User: The target is an MBL fold metallo-hydrolase from the TACK group.

Target sequence: MIKANGKLWLIEAGGDPFDLVKALNLLNISPRQLDGIFLTHGHFDHVTGLIALQGKSTPIYLHHRDLFILPQRIAQDIEGQIVKLRGGEKFEISEDLEMQVLHSPGHTPGSCCYYLPSEGILFSGDTVFTGGFVGRTDLPGGNFKLLVQSLQTLSHLEVRHLLPSHGPPALNNGRDQLLYALRTLL

Starting minibinder: MSRLRVTIKNYVDDDDKDEERRRRRAITHIPIEIENDEGDTLSVILIHYPYTGQVLALVFREKN

This is the structural model for those sequences.
Amino acid sequence: MIKANGKLWLIEAGGDPFDLVKALNLLNISPRQLDGIFLTHGHFDHVTGLIALQGKSTPIYLHHRDLFILPQRIAQDIEGQIVKLRGGEKFEISEDLEMQVLHSPGHTPGSCCYYLPSEGILFSGDTVFTGGFVGRTDLPGGNFKLLVQSLQTLSHLEVRHLLPSHGPPALNNGRDQLLYALRTLL
Amino acid sequence: MSRLRVTIKNYVDDDDKDEERRRRRAITHIPIEIENDEGDTLSVILIHYPYTGQVLALVFREKN
Repeated sequence: MIKANGKLWLIEAGGDPFDLVKALNLLNISPRQLDGIFLTHGHFDHVTGLIALQGKSTPIYLHHRDLFILPQRIAQDIEGQIVKLRGGEKFEISEDLEMQVLHSPGHTPGSCCYYLPSEGILFSGDTVFTGGFVGRTDLPGGNFKLLVQSLQTLSHLEVRHLLPSHGPPALNNGRDQLLYALRTLL
Repeated sequence: MSRLRVTIKNYVDDDDKDEERRRRRAITHIPIEIENDEGDTLSVILIHYPYTGQVLALVFREKN
């Protein structure tokens, strides 16, 4: 059913390798067809699905500030596959299609959003959700002031669609969600 | 201006009669398709795990 004429990219890996394999197989995709995986942060429920890619060459992108958050077993299993991000990178994920890495700390020190400026798409991970909700900052490495600063920076972007890693997407009103979340925190 | 199409598909493994496993396997795919002025389609398929609320995104460009 997938009619890709190029590379296949995954944002997040989820918390269960069997769920990841099943989800891809329902689309007639095996995990080895993925050209890369961008993680928004290093919490176990976003990375444990990577066990399905153990022993492969698939690059796994993660901000360097979240390496210490990775569960030890996962970090060992994917060590040779990790591509460390710093924020500000720009990837040509398809011909004439740019994805920007936005370091957005607060939920974790290395939380990132992934932004497609031409489409106005923001993959926000656990930084901001639809409905004005935001990621918790009370876990180790969390920082409320940084979360607010990250949201302020994100609020200047043209975001048509907000695609968080929990809950529903916000289509055609993504920037409104960012502004609502920010007002809730200030 | 890009066109937006949204489709929701729920997938259940019909071979699995265990109610707990069926509930765990009720994965929803939400295809989001954006067509540019040249007819190229960007596809984002959201993979939603209703049991946990987790969402993954599969991103690819369709040609022509």

All structures and effects here come from computation, not from experiment.

Round 1 mutates the binder with Y11F/L58R/E62D. Y11 rests against target L26; on strand 5, L58 grazes target W9, L10, L27, I29 and L34, and E62 meets target K3. What happens?

Reply: The predicted effect is strongly negative, and the complex cannot be modelled reliably. Arginine may bury a charge among hydrophobic residues, though its role is not isolated.

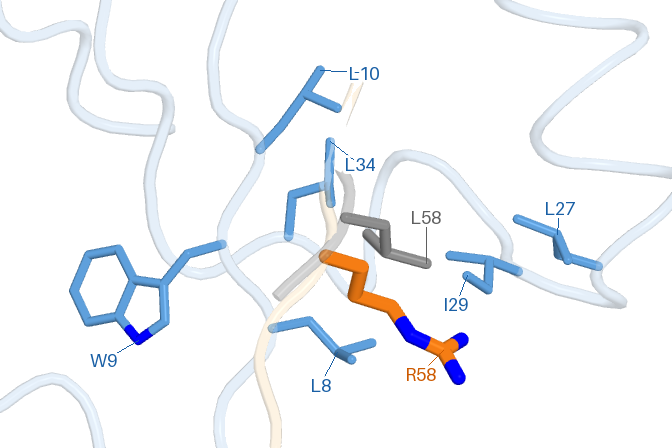
L58R near target W9, L10 and L27, with old side chains gray, new ones orange and target residues blue. The close-ups each come from a single predicted structure, whose polar contacts are dashed; a bond that most other predictions lack is treated as absent in the text.

User: Round 2 is Y11L/I27R/V55M. Besides Y11's contact with target L26, I27 on strand 3 touches target K22 and A23, and V55 on strand 5 touches target S165 and H166.

Reply: It ranks about level. L11 and R27 largely disengage, while M55 keeps the backbone hydrogen bond to target S165. New contacts from binder L4 and R21 may compensate.

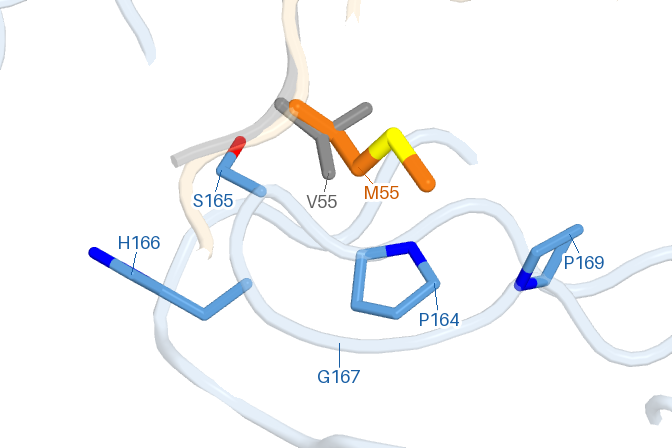
V55M beside target S165 and H166.

User: What about L4F/R61K in round 3? L4 on strand 1 contacts target H161 and L171; R61 on strand 5 touches target L97 and forms a salt bridge with target E119.

Reply: Predicted binding is essentially unchanged. F4 retains target L171, and K61 trades the salt bridge for contacts with target S94 and E95, so that bridge seems replaceable.

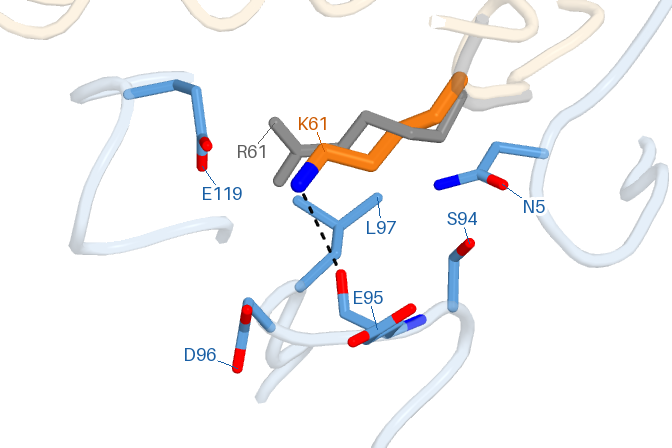
R61K near target S94, E95 and E119.

User: Round 4 tries V55T/L56S. V55 lies against target S165 and H166, and L56 against target L10, E12 and A13.

Reply: The predicted effect is neutral. T55 keeps the backbone bond, and S56 hydrogen-bonds to target E12's backbone, perhaps offsetting lost hydrophobic contact.

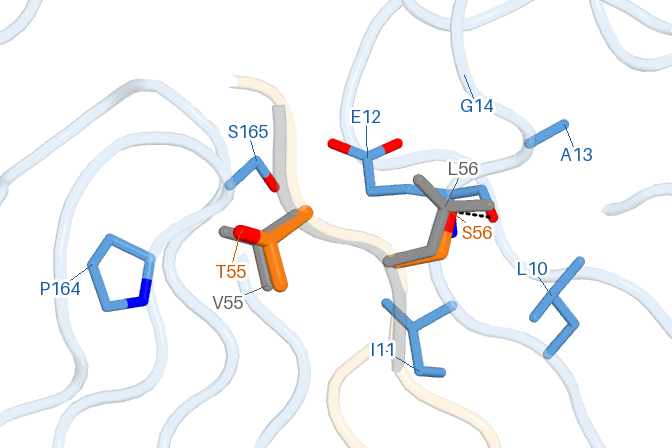
V55T/L56S near target E12 and S165.

User: Round 5 brings R25H/R61Y. R25, in the helix, sits near the similarly charged target K22, while R61 pairs with target E119.

Reply: This outperforms the start in silico and becomes the template. H25 hydrogen-bonds to target D19, and Y61 lies against target S94, D96 and L97. Relieved repulsion or the broad aromatic contact could explain the gain.

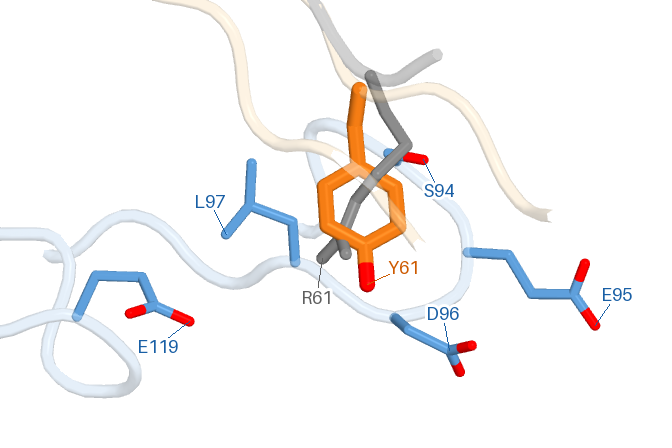
R61Y beside target S94, D96 and L97.

User: Round 6 is H25G/Y49F. Both H25 and Y49, on strand 4, touch target D19, and Y49 also bonds to target L20's backbone.

Reply: It ranks alongside the template. G25's backbone bonds to target K22, and F49 contacts target D19 and A23. Neither the histidine nor the tyrosine hydroxyl appears essential.

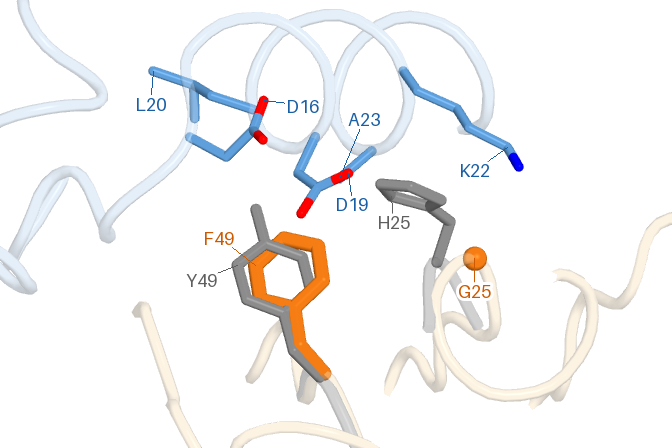
H25G/Y49F near target D19, K22 and A23.

User: And H25Y/D40S/A57L in round 7? H25 bonds to target D19, D40 on strand 4 is near the likewise negative target D96, and A57 on strand 5 fits against target I11 and F123.

Reply: That is expected to be a much weaker binder. Y25 keeps the bond, S40 makes no lasting contact, and L57 additionally reaches target L163. Leucine might crowd the paired strands, but any of these mutations could be responsible.

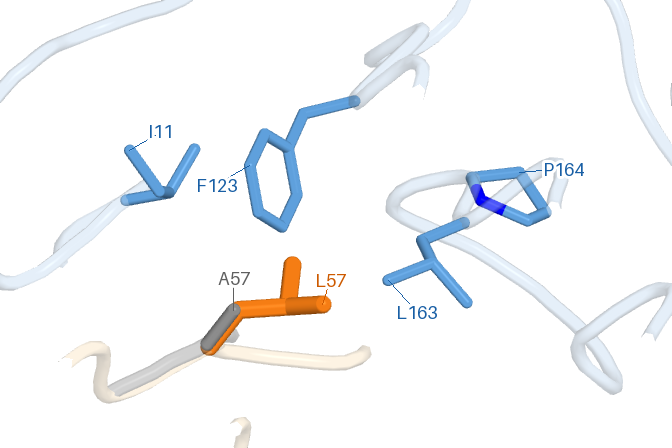
A57L beside target I11, F123 and L163.

User: Round 8 applies H25R/Y49F, again changing the residues touching target D19.

Reply: Predicted binding holds steady. R25 only brushes target K22, and F49 again meets target D19 and A23. Since restoring arginine is tolerated here, R61Y probably mattered more in round 5.

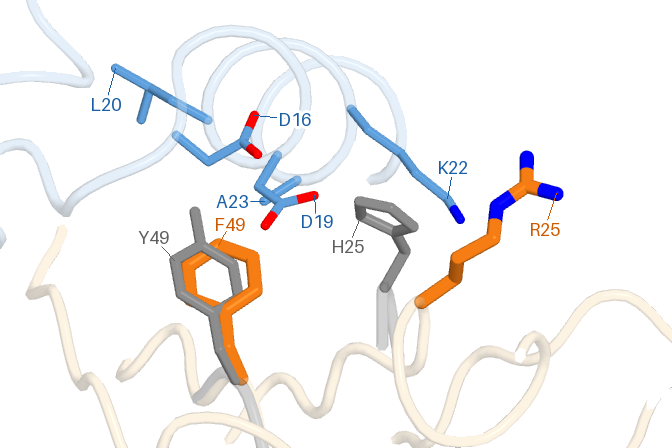
H25R/Y49F near target D19, K22 and A23.

User: Round 9 tests H29L/Q54R. H29 on strand 3 bonds to target A23's backbone and touches target L26 and L27; Q54 on strand 5 bonds to the backbones of target G15 and D45.

Reply: The ranking hardly moves. L29 keeps only target L27, while R54 forms a salt bridge with target D45, possibly balancing the lost hydrogen bonds.

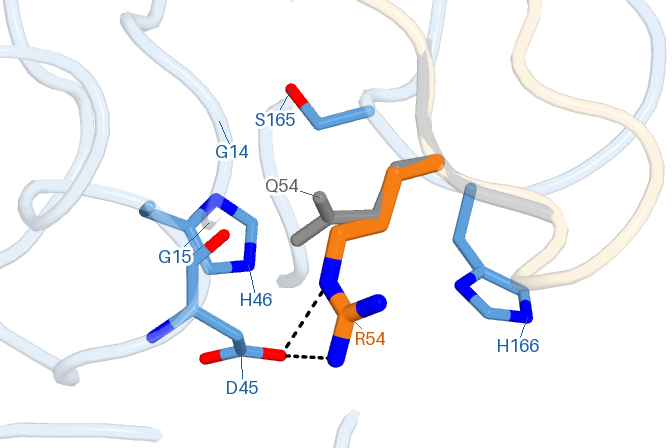
Q54R near target G15 and D45.

User: Round 10 is R5K/S43H/V55T. R5 on strand 1 and S43 on strand 4 make no persistent target contact; V55 meets target S165 and H166.

Reply: The predicted effect is positive, making this the new template. K5 and H43 remain uninvolved, and T55 retains just the backbone bond to target S165. The contacts don't explain the gain, and V55T brought none alongside L56S.

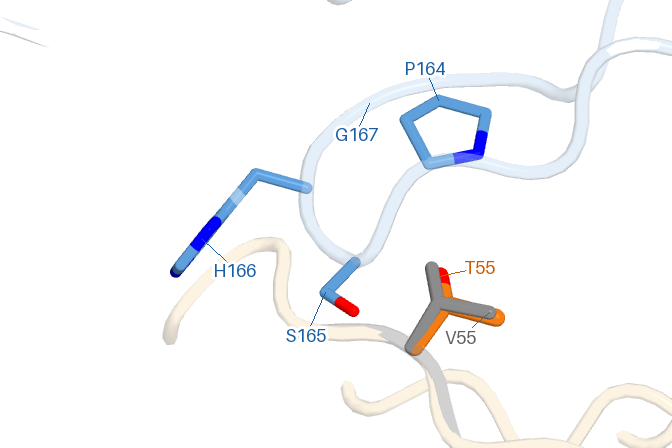
V55T beside target S165 and H166.

User: How does R24Y/L56M fare in round 11? R24, in the helix, skims target D19; L56 covers target L10 and E12 through G14.

Reply: It performs like the template in silico. Y24 stays peripheral, and M56 exchanges target L10 for L20, suggesting that this site accommodates varied side chains.

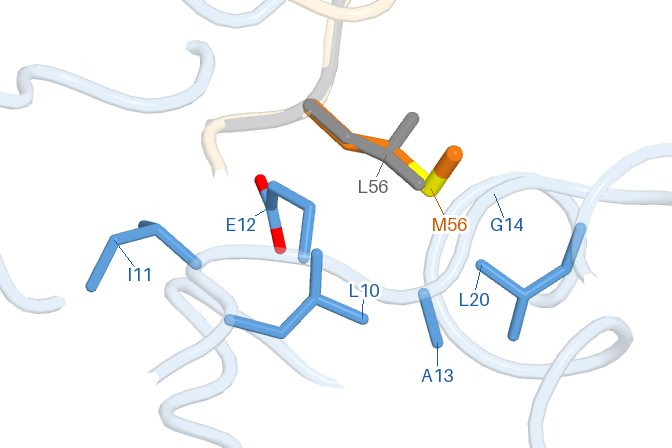
L56M near target L10, E12 and L20.

User: Round 12 combines V6L/L46I/Q54E. V6 on strand 1 grazes target L171, L46 on strand 4 touches target P169, and Q54 bonds to target D45's backbone.

Reply: Predicted binding is weaker. L6 settles against target L171, I46 loses target P169, and E54 puts negative charge near target D45. Repulsion is plausible, since neutral glutamine and positive arginine are both tolerated there.

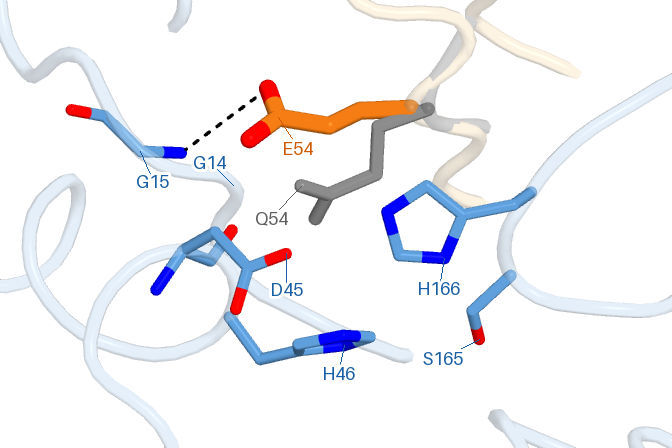
Q54E near target G15 and D45.

User: Round 13 is S2A/V6L/N36G. S2, near the binder's N-terminus, hydrogen-bonds to target E119, which N36 on strand 3 brushes; V6 lightly touches target L171.

Reply: It ranks far lower. A2 loses the bond, G36 disengages, and L6 contacts target L171. The lost bond or a glycine-loosened strand may contribute, and V6L is also suspect, appearing in both this round and the previous one.

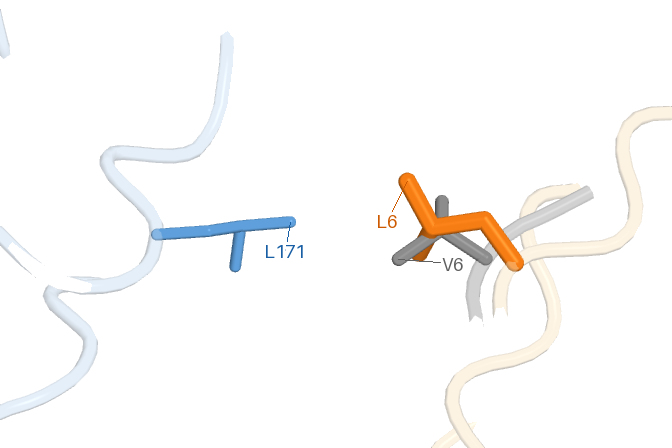
V6L beside target L171.

User: Round 14 introduces I47T/L56F/A57P. I47 on strand 4 touches target A23, L56 covers target L10 and E12 through G14, and A57 pairs with target I11's backbone.

Reply: This underperforms in silico. T47 nearly loses target A23, and F56 shifts toward target L20. P57 keeps a backbone bond to target I11, but proline cannot donate one and may strain the pairing. The individual effects remain unresolved.

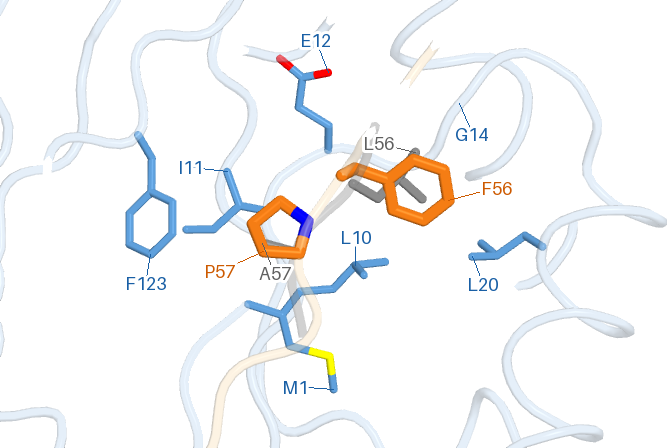
L56F/A57P near target L10, I11 and L20.

User: Round 15 is L46Y/Y49L. L46 rests on target P169, and Y49 on target D19.

Reply: The predicted effect is negative. Y46 gains backbone bonds to target P164 and G167, and L49 still touches target D19. However, binder H25 and I47 lose target D19 and A23 respectively, so the added contacts may come at the expense of fit elsewhere.

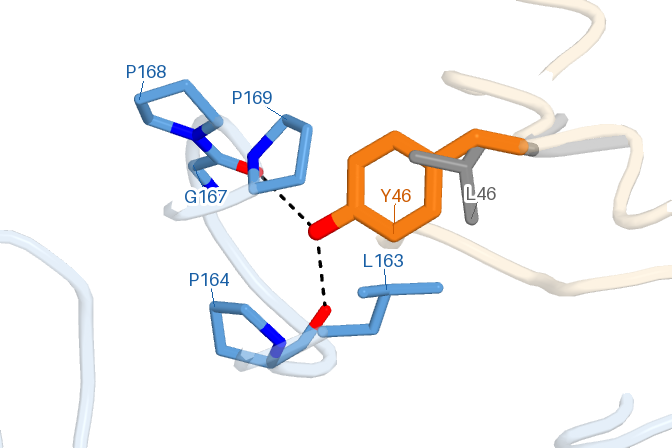
L46Y near target P164, G167 and P169.

User: Which design comes out best, and what does this target want?

Reply: The round 10 template, carrying R5K/R25H/S43H/V55T/R61Y, ranks higher than the start and has a confidently predicted interface.

Final sequence: MSRLKVTIKNYVDDDDKDEERRRRHAITHIPIEIENDEGDTLHVILIHYPYTGQTLALVFYEKN

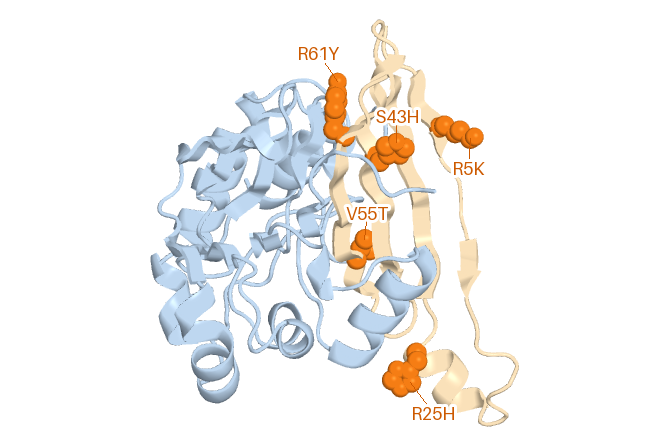
The final complex, with the target pale blue, the binder pale orange and mutated side chains as orange spheres.

The predictions favor a binder whose strand 5 pairs with the target backbone, with G53, T55, A57 and V59 bonding to target G167, S165, I11 and W9 respectively. Hydrophobic side chains surround it: binder V44 and V59 meet target F123, I45 and F60 meet target I2, L46 meets target P169, and I47 meets target A23.

Although the mutations were tested in groups, the predictions lean toward small alanine at binder position 57, leucine at 58, tyrosine at 61, an aromatic ring at 49, and glutamine or arginine at 54. Positions 25, 55 and 56 accept more variety. They caution against charge at 58, acid at 54, leucine or proline at 57, and larger residues at 6 or 46, and they favor keeping S2 and N36 near target E119.